Nanobody substitutions against a bacterial MoaD/ThiS family protein

Target, a MoaD/ThiS family protein: MKVKVKLYATFSRYHPGTLAGTPFEVELPEGSTLRDLINHLEIPESEVKVCFINARIQDLDTRLNDGDEAGIFPPVGGG

Starting nanobody (numbered sequentially along the chain): QVQLQESGGGLVQAGGSLRLSCAASERLSSLKSMGWFRQAPGREREFLAQIKFEGGPKYYAESVKDRTTISRDNAKNTVYLEMNNLNADDTGIYFCAARPRSNRGRFPTYDYWGQGTQVTVSS

A model of the two together, with the target as the first chain:
């Protein structure tokens, strides 16, 4: 299955091509969850503030479907 | 010490396809990931695709996702890049890159690079 991903703020450093802020496509095994996606991107789960799937906030255990658009946000940098 | 050798470049007609190969000097299972990049003269290097060998996820730049495929052949220690419907903007040097499993960083970095193979699209 294929999912479009956008990484926000400091998470752009996890982009596979090192291009900040650009969407990219991930091909994942069927049955993958948001948690699986985050782990494949090597983003620490503890750093994830909120995730969106198709503009709706979702838990990390939520299953992804082909054609989904995922947004992954870190905590806002609170110094 | 991973050595990478690209092949399959050359002159291609617009509308045609390319299939590049990147042979690694080690088993693919000893690598974390391999990726394909390209660079046109006077431009920054552009990401095209990445494959991670554990779990097998594949990543594609949005601009080429509809016409690009990355794949692997474990028996040949080789990763391929296929791209269809080529146009003049696809002209450039195509690079293969690899990240060994010994690189424990969290960010997608590449320790080893091939010398690149020229692809020229004629109109």
């Amino acid at each position: 299955m294929k999912v479009k991903v956008k990484l926000y703020a400091t998470f752009s450093r996890y982009h596979p091509g090192t291009l900040a802020g650009t969407p990219f496509e991930v091909e994942l095994p069927e049955g993958s969850t948001l948690r699986d996606l985050i782990n494949h991107l090597e983003i620490p789960e503890s750093e994830v503030k909120v995730c969106f799937i198709n503009a709706r906030i979702q838990d990390l255990d939520t299953r992804l479907n082909d054609g989904d658009e995922a947004g992954i946000f870190p905590p806002v940098g609170g110094g | 010490q991973v050595q990478l050798q690209e092949s399959g470049g050359g002159l291609v007609q617009a509308g045609g396809s390319l299939r590049l190969s990147c042979a690694a000097s080690e088993r693919l299972s000893s690598l974390k990931s391999m990726g394909w990049f390209r660079q046109a003269p006077g431009r920054e290097r552009e990401f095209l695709a990445q494959i991670k060998f554990e779990g097998g996820p594949k990543y594609y730049a949005e601009s080429v996702k509809d016409r690009t495929t990355i794949s692997r052949d474990n028996a040949k220690n080789t990763v391929y890049l296929e791209m269809n419907n080529l146009n003049a903007d696809d002209t450039g040097i195509y690079f293969c890159a690899a990240r060994p499993r010994s690189n424990r960083g969290r960010f997608p970095t590449y320790d080893y690079w091939g010398q690149g193979t020229q692809v020229t699209v004629s109109s």

All structures and effects described here came from calculation, and none was measured experimentally.

1. K58R was about as good a predicted binder as the parent sequence, which was retained. In CDR2, K58 lay against target strand residue E27, and their backbones were hydrogen-bonded. Arginine kept this arrangement and added a salt bridge to E27, while binder R106 traded its contacts with target E42 and P44 for a salt bridge to E47. The backbone pairing, available to either residue, probably mattered more than the added bridge.

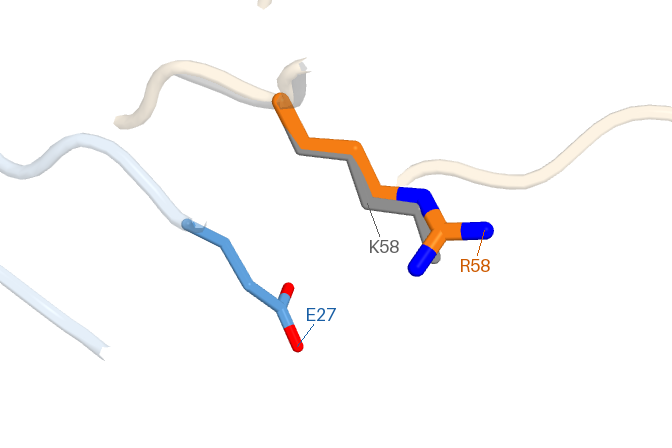
K58R beside target E27, with the old side chain in gray, the new one in orange and target residues in blue. Dashes in these pictures mark polar contacts in a single prediction; the text goes by what most predictions agree on, which may be fewer bonds.

2. R99F+Y110H gave a far poorer predicted binder. Both substitutions were in CDR3, where R99 had formed a salt bridge with target E42 and Y110 had hydrogen-bonded to the backbone of target P16. The mutant could not be placed reliably on the target. Phenylalanine cannot pair with a carboxylate and histidine is shorter than tyrosine, but their effects could not be separated.

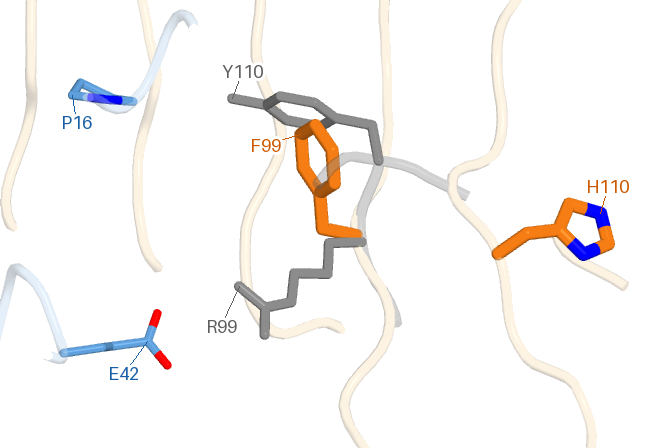
R99F+Y110H laid onto the parent pose, with target P16 and E42.

3. The CDR2 mutant K52R+Y59W was a much poorer predicted binder, and its modelled position was uncertain. In the parent sequence, K52 paired with target E42, Y59 rested on target P16, F24, V26 and L41, and both hydrogen-bonded to the backbone of target H40. Each replacement was larger and may have upset this close fit.

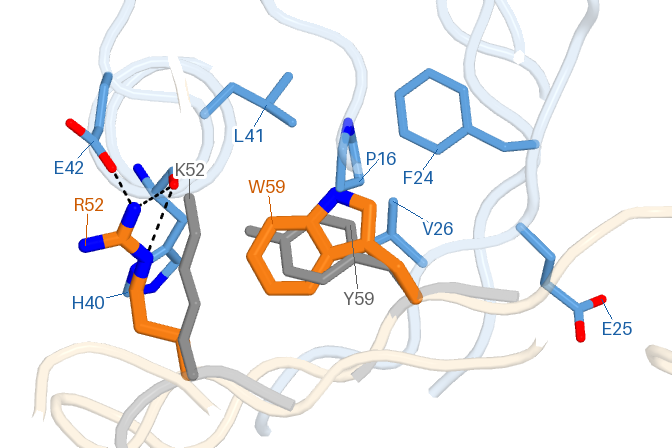
K52R+Y59W with target P16, F24, V26, H40, L41 and E42.

4. With P57A+R99L, the nanobody became a far poorer predicted binder. P57 in CDR2 had lain against H40 in a target helix, and R99 had paired with target E42. No dependable model of the complex emerged. Alanine offers less packing surface and leucine has no charge, so either could have contributed.

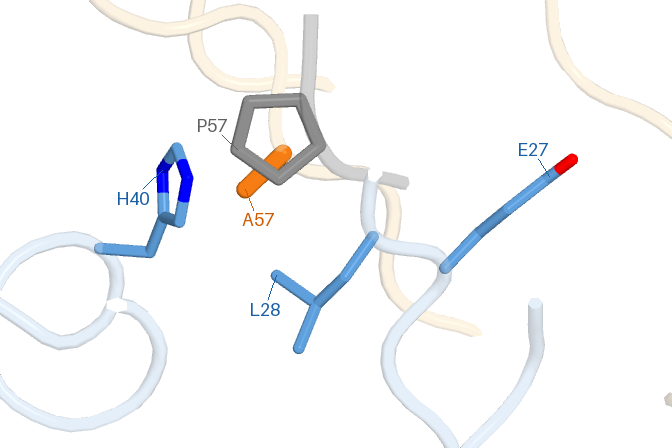
P57A near target E27, L28 and H40.

5. F107Y+P108F, in CDR3, produced a poorer predicted binder. Y107 touched target R13 and Y14 as phenylalanine had, and F108 added target H15 to the proline's contacts with Y14 and P16. However, binder Q50 left target P16, and R106 left target E42 and P44. The extra bulk may have shifted neighboring residues, although neither substitution could be blamed individually.

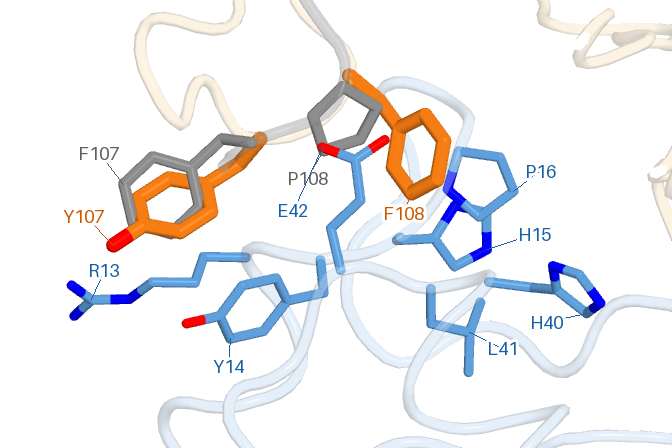
F107Y+P108F with target R13, Y14, H15 and P16.

6. R106P+P108S was also a poorer predicted binder than the parent sequence. In CDR3, R106 had hydrogen-bonded to the backbone of target E42 and lain against P44, whereas proline only grazed target R13. S108 contacted target G17 in place of Y14 and P16, binder F107 moved from target R13 to P16, and Q50 lost P16. Relocating a proline plausibly reshaped the loop, and the loss of arginine's long polar reach may have added to the cost.

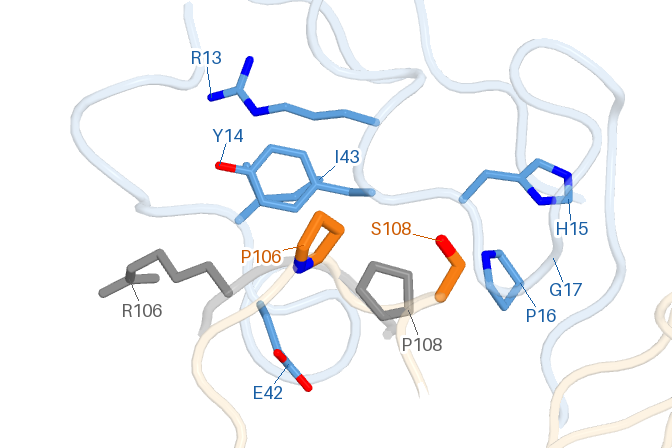
R106P+P108S with target R13, Y14, P16, G17 and E42.

7. R99K made a poorer predicted binder. Despite keeping the positive charge, lysine lost the salt bridge to target E42 and held no stable contact with the target. Binder K32 settled against E42, but P108 came away from target Y14 and P16, and R106 lost its backbone hydrogen bond. This suggested that the position needed arginine's reach and broad guanidinium group as well as its charge.

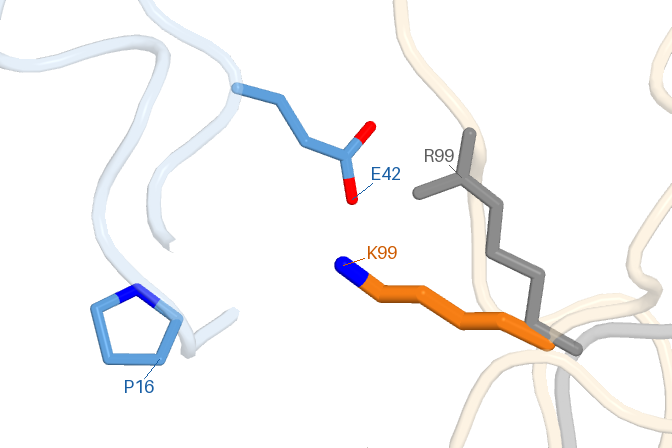
R99K near target P16 and E42.

8. The K52D mutant was a far poorer predicted binder. Lysine had supplied a salt bridge to target E42 and a hydrogen bond to the H40 backbone, while aspartate merely brushed H40. Binder Q50 and R106 lost contacts too. A short, negative side chain near E42 probably replaced attraction with repulsion, and it could not donate a hydrogen bond to a backbone carbonyl.

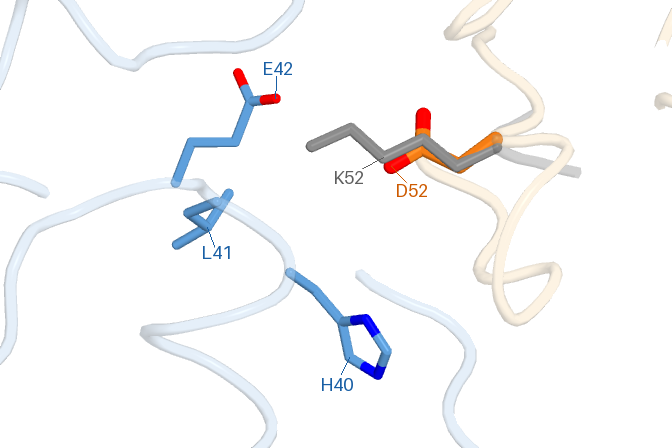
K52D with target H40, L41 and E42.

9. F107L+P108S yielded a better predicted binder and became the parent sequence. F107 had lain on target R13 and Y14, but leucine packed on P16, L41 and E42 instead. S108 kept the proline's contact with target P16 and gave up Y14. Binder R106 now lay against target R13 and hydrogen-bonded to its backbone, while its bond to E42, the K32 salt bridge and the Q50 contact disappeared. CDR3 seemed to have resettled with leucine on a nonpolar patch. Because P108S had also appeared in mutant 6, its value may have depended on its neighbors.

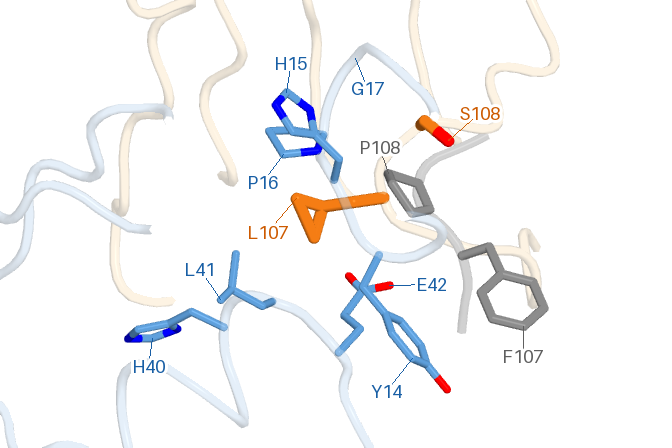
F107L+P108S with target Y14, P16, L41 and E42, the old binder laid onto the new pose.

10. Y59W alone resulted in a much poorer predicted binder. Tryptophan kept the tyrosine's contacts with target P16, V26 and L41 and also packed on F24 and H40, but the hydrogen bond to the H40 backbone was gone. Wider packing apparently could not replace a well-placed hydroxyl. This substitution may have been enough to explain mutant 3, leaving the effect of K52R unknown.

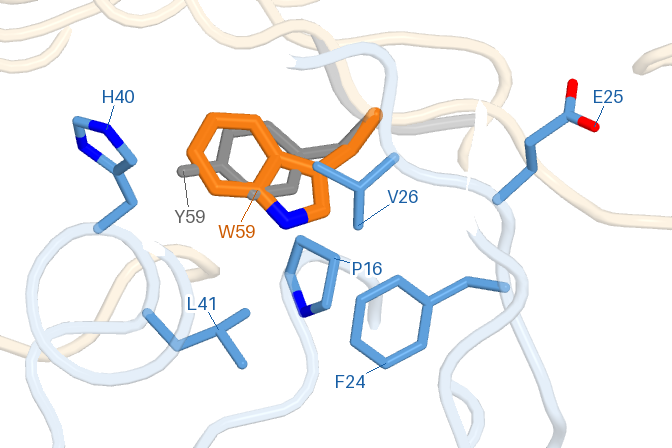
Y59W among target P16, F24, V26, H40 and L41.

11. S108V was a poorer predicted binder than the parent sequence. Valine touched target Y14, H15 and P16, where serine had touched only P16, and binder K32 and Q50 regained contacts. In exchange, R106 lost its hold on target R13 and L107 left P16. The branched side chain seemed to undo part of the CDR3 arrangement reached in mutant 9.

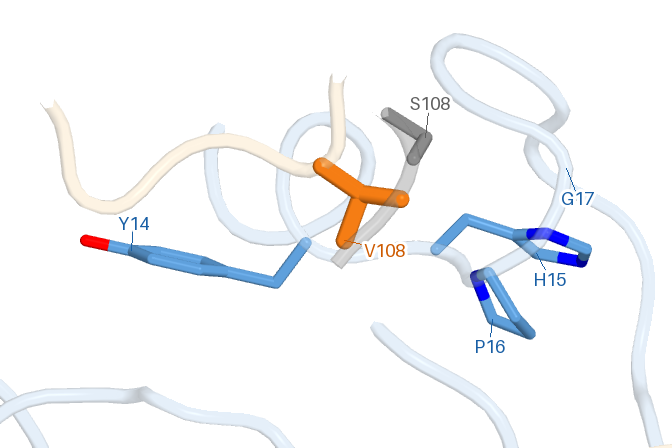
S108V beside target Y14, H15 and P16.

12. Introducing Y110R gave a far poorer predicted binder, with no trustworthy placement on the target. Y110 only skimmed target P16 in this parent sequence, so lost contacts did not explain the size of the effect. The aromatic ring may have supported CDR3 in a way that a flexible, charged arginine could not.

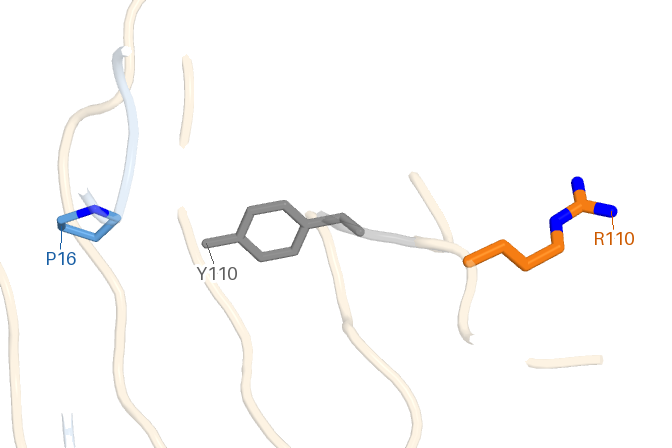
Y110R laid onto the parent pose near target P16.

13. Q50E, in CDR2, was a far poorer predicted binder. Glutamine and glutamate both made only marginal contact with target P16. Binder K32 recovered its salt bridge to target E42, but R106 lost R13 and L107 lost P16. The two side chains are similar in shape, so the likely cause was a negative charge, with no hydrogen-bond donor, beside the target's proline loop.

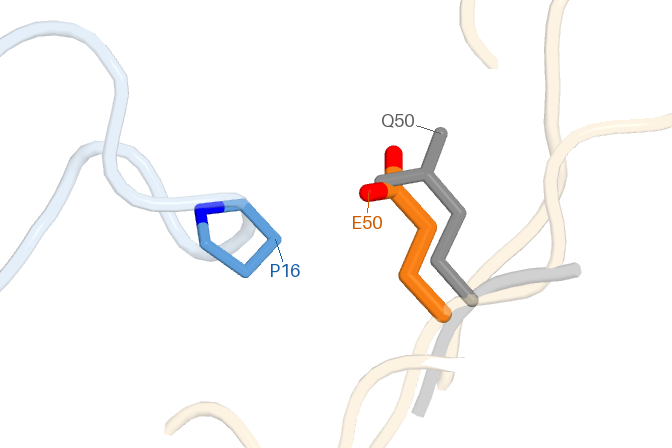
Q50E next to target P16.

14. Y59R+S108Q led to a much poorer predicted binder whose position could not be modelled with confidence. Y59 had packed on target P16, V26 and L41 and bonded to the H40 backbone, and S108 had rested on P16. Arginine brought charge to a largely nonpolar patch and glutamine enlarged a small residue. Both seemed unfavorable given mutants 10 and 11, but their shares were unresolved.

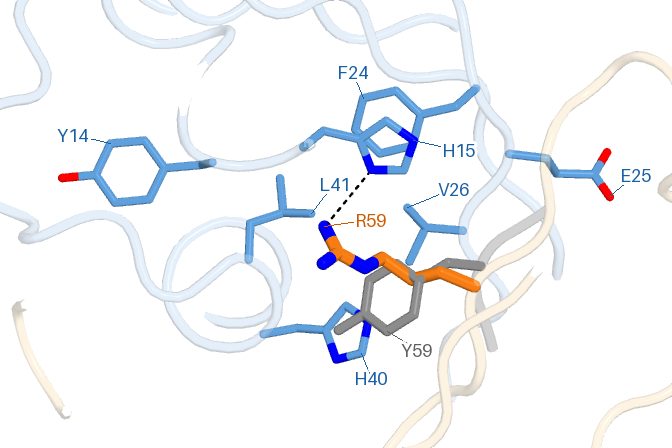
Y59R with target F24, V26, H40 and L41.

15. Y110F gave a better predicted binder and was carried forward. Like tyrosine, phenylalanine hardly reached target P16, and the changes lay elsewhere. Binder Q50 gained a hydrogen bond to the P16 backbone, while L107 left target E42. R106 lost its bond to the target R13 backbone and sat close to that residue's like charge. Removing the hydroxyl while keeping the ring may have let Q50 engage P16, though the mixed contacts did not fully explain the gain.

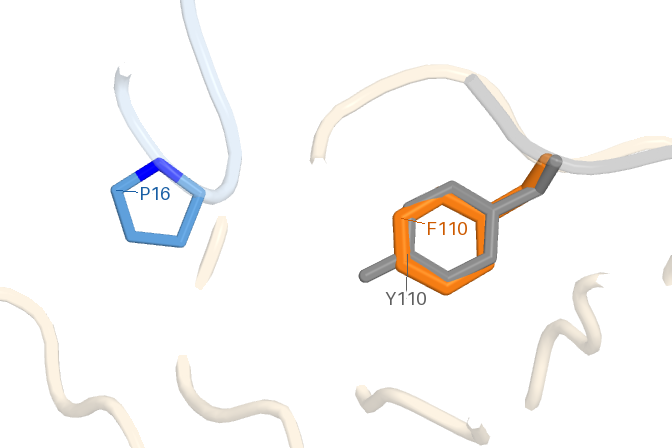
Y110F near target P16.

16. Y59W, now on the parent sequence carrying F110, was again a far poorer predicted binder. As before, tryptophan added packing on target F24 and H40 but lost the hydrogen bond to the H40 backbone. Binder framework residue F47 also left target P16, although R106 regained its bond to R13. The repeat supported the inference that this site needed tyrosine's size and hydroxyl.

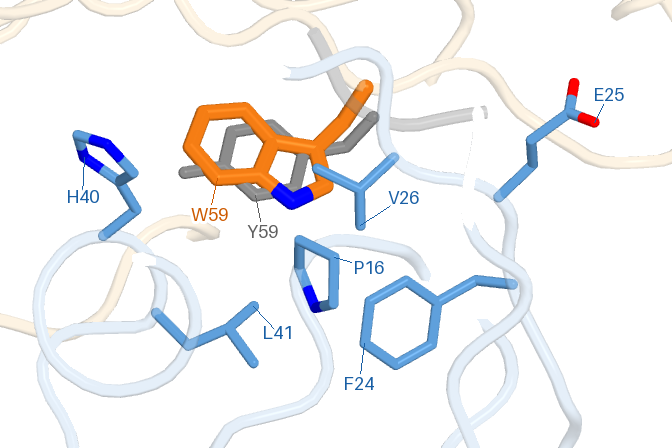
Y59W with target P16, F24, V26, H40 and L41.

17. The L107S+S108A mutant was a much poorer predicted binder. L107 had packed on target P16 and L41, whereas serine made no lasting contact. A108 only grazed target R13 and H15, giving up the serine's contact with G17, and binder R106 stopped packing on R13. New contacts from binder K32 and Y59 did not compensate. Losing leucine's nonpolar surface was a plausible cause, but it was not tested alone.

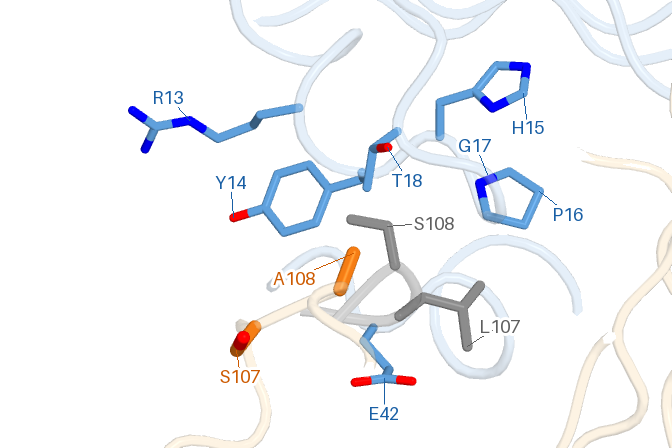
L107S+S108A with target R13, H15, P16 and G17.

18. Q50W+R106D was a far poorer predicted binder and had no reliable modelled pose. Q50 had hydrogen-bonded to the target P16 backbone, and R106 had packed on target R13 and Y14. Aspartate might in principle have relieved the repulsion with R13, but it is much shorter, and tryptophan may have crowded P16. The pair did not reveal which mattered.

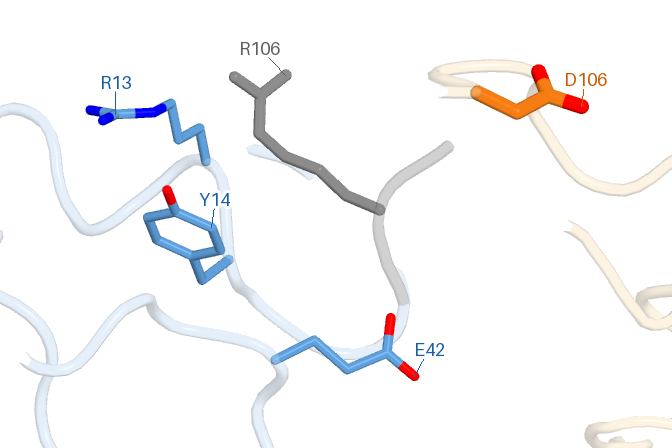
R106D laid onto the parent pose, with target R13, Y14 and E42.

19. P57I produced a better predicted binder and was kept. Proline had touched only target H40, while isoleucine also reached L28 and P29. Binder framework residue E62 gained a contact with target P23. The larger nonpolar side chain appeared to fill the space between the target's helix and strand, without disturbing the neighboring backbone pairing.

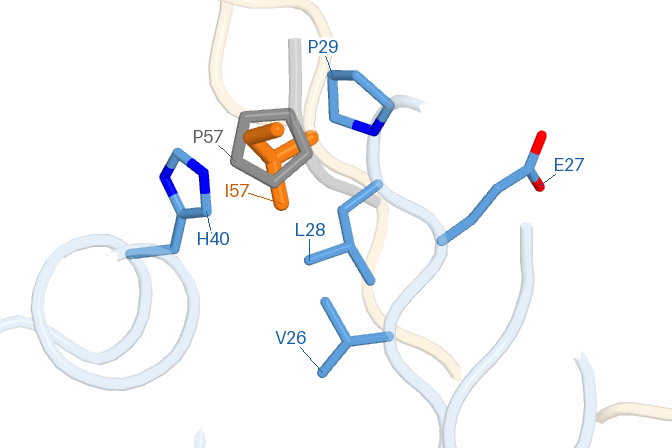
P57I with target L28, P29 and H40.

The best design was mutant 19, which carried P57I+F107L+P108S+Y110F. It was a far better predicted binder than the starting nanobody, and its interface was modelled with confidence.

Final sequence: QVQLQESGGGLVQAGGSLRLSCAASERLSSLKSMGWFRQAPGREREFLAQIKFEGGIKYYAESVKDRTTISRDNAKNTVYLEMNNLNADDTGIYFCAARPRSNRGRLSTFDYWGQGTQVTVSS

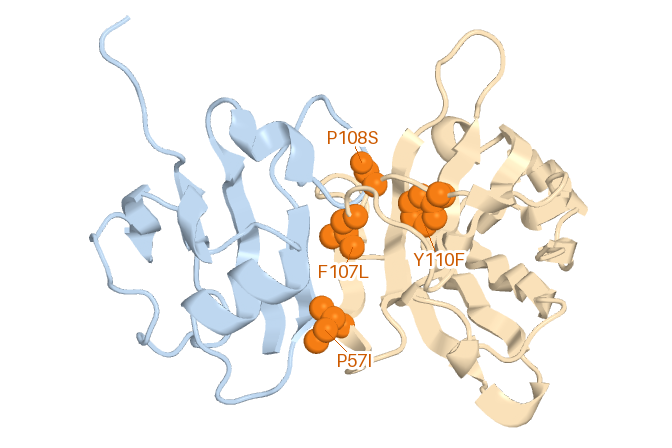
The final complex, with the target in pale blue, the binder in pale orange and the substituted side chains as orange spheres.

The predictions favored a binder that paired with the target's strand, with the backbones of binder K58 and Y60 bonded to target E27 and E25. Lysine and arginine served about equally at 58. Framework E62 and K65 added salt bridges to target K4 and E25, although neither was varied. Beside the strand, the models preferred tyrosine at binder 59, covering target P16, V26 and L41 while bonding to the H40 backbone, and a branched nonpolar residue at 57, against target L28, P29 and H40. Target E42 called for positive partners, specifically lysine at binder 52 and arginine at 99.

Around target P16 and G17, which also met framework F47 and F37, the predictions favored neutral glutamine at binder 50, leucine at 107 together with a small serine at 108, and phenylalanine at 110. R106 remained against target R13 and Y14 despite the like charge, but was never changed alone. The substitutions to avoid, by these predictions, were acidic residues at binder 50 or 52, tryptophan at 59, lysine at 99, valine at 108 and arginine at 110. Added packing tended to be favored only when it left the existing hydrogen bonds and the CDR3 arrangement in place.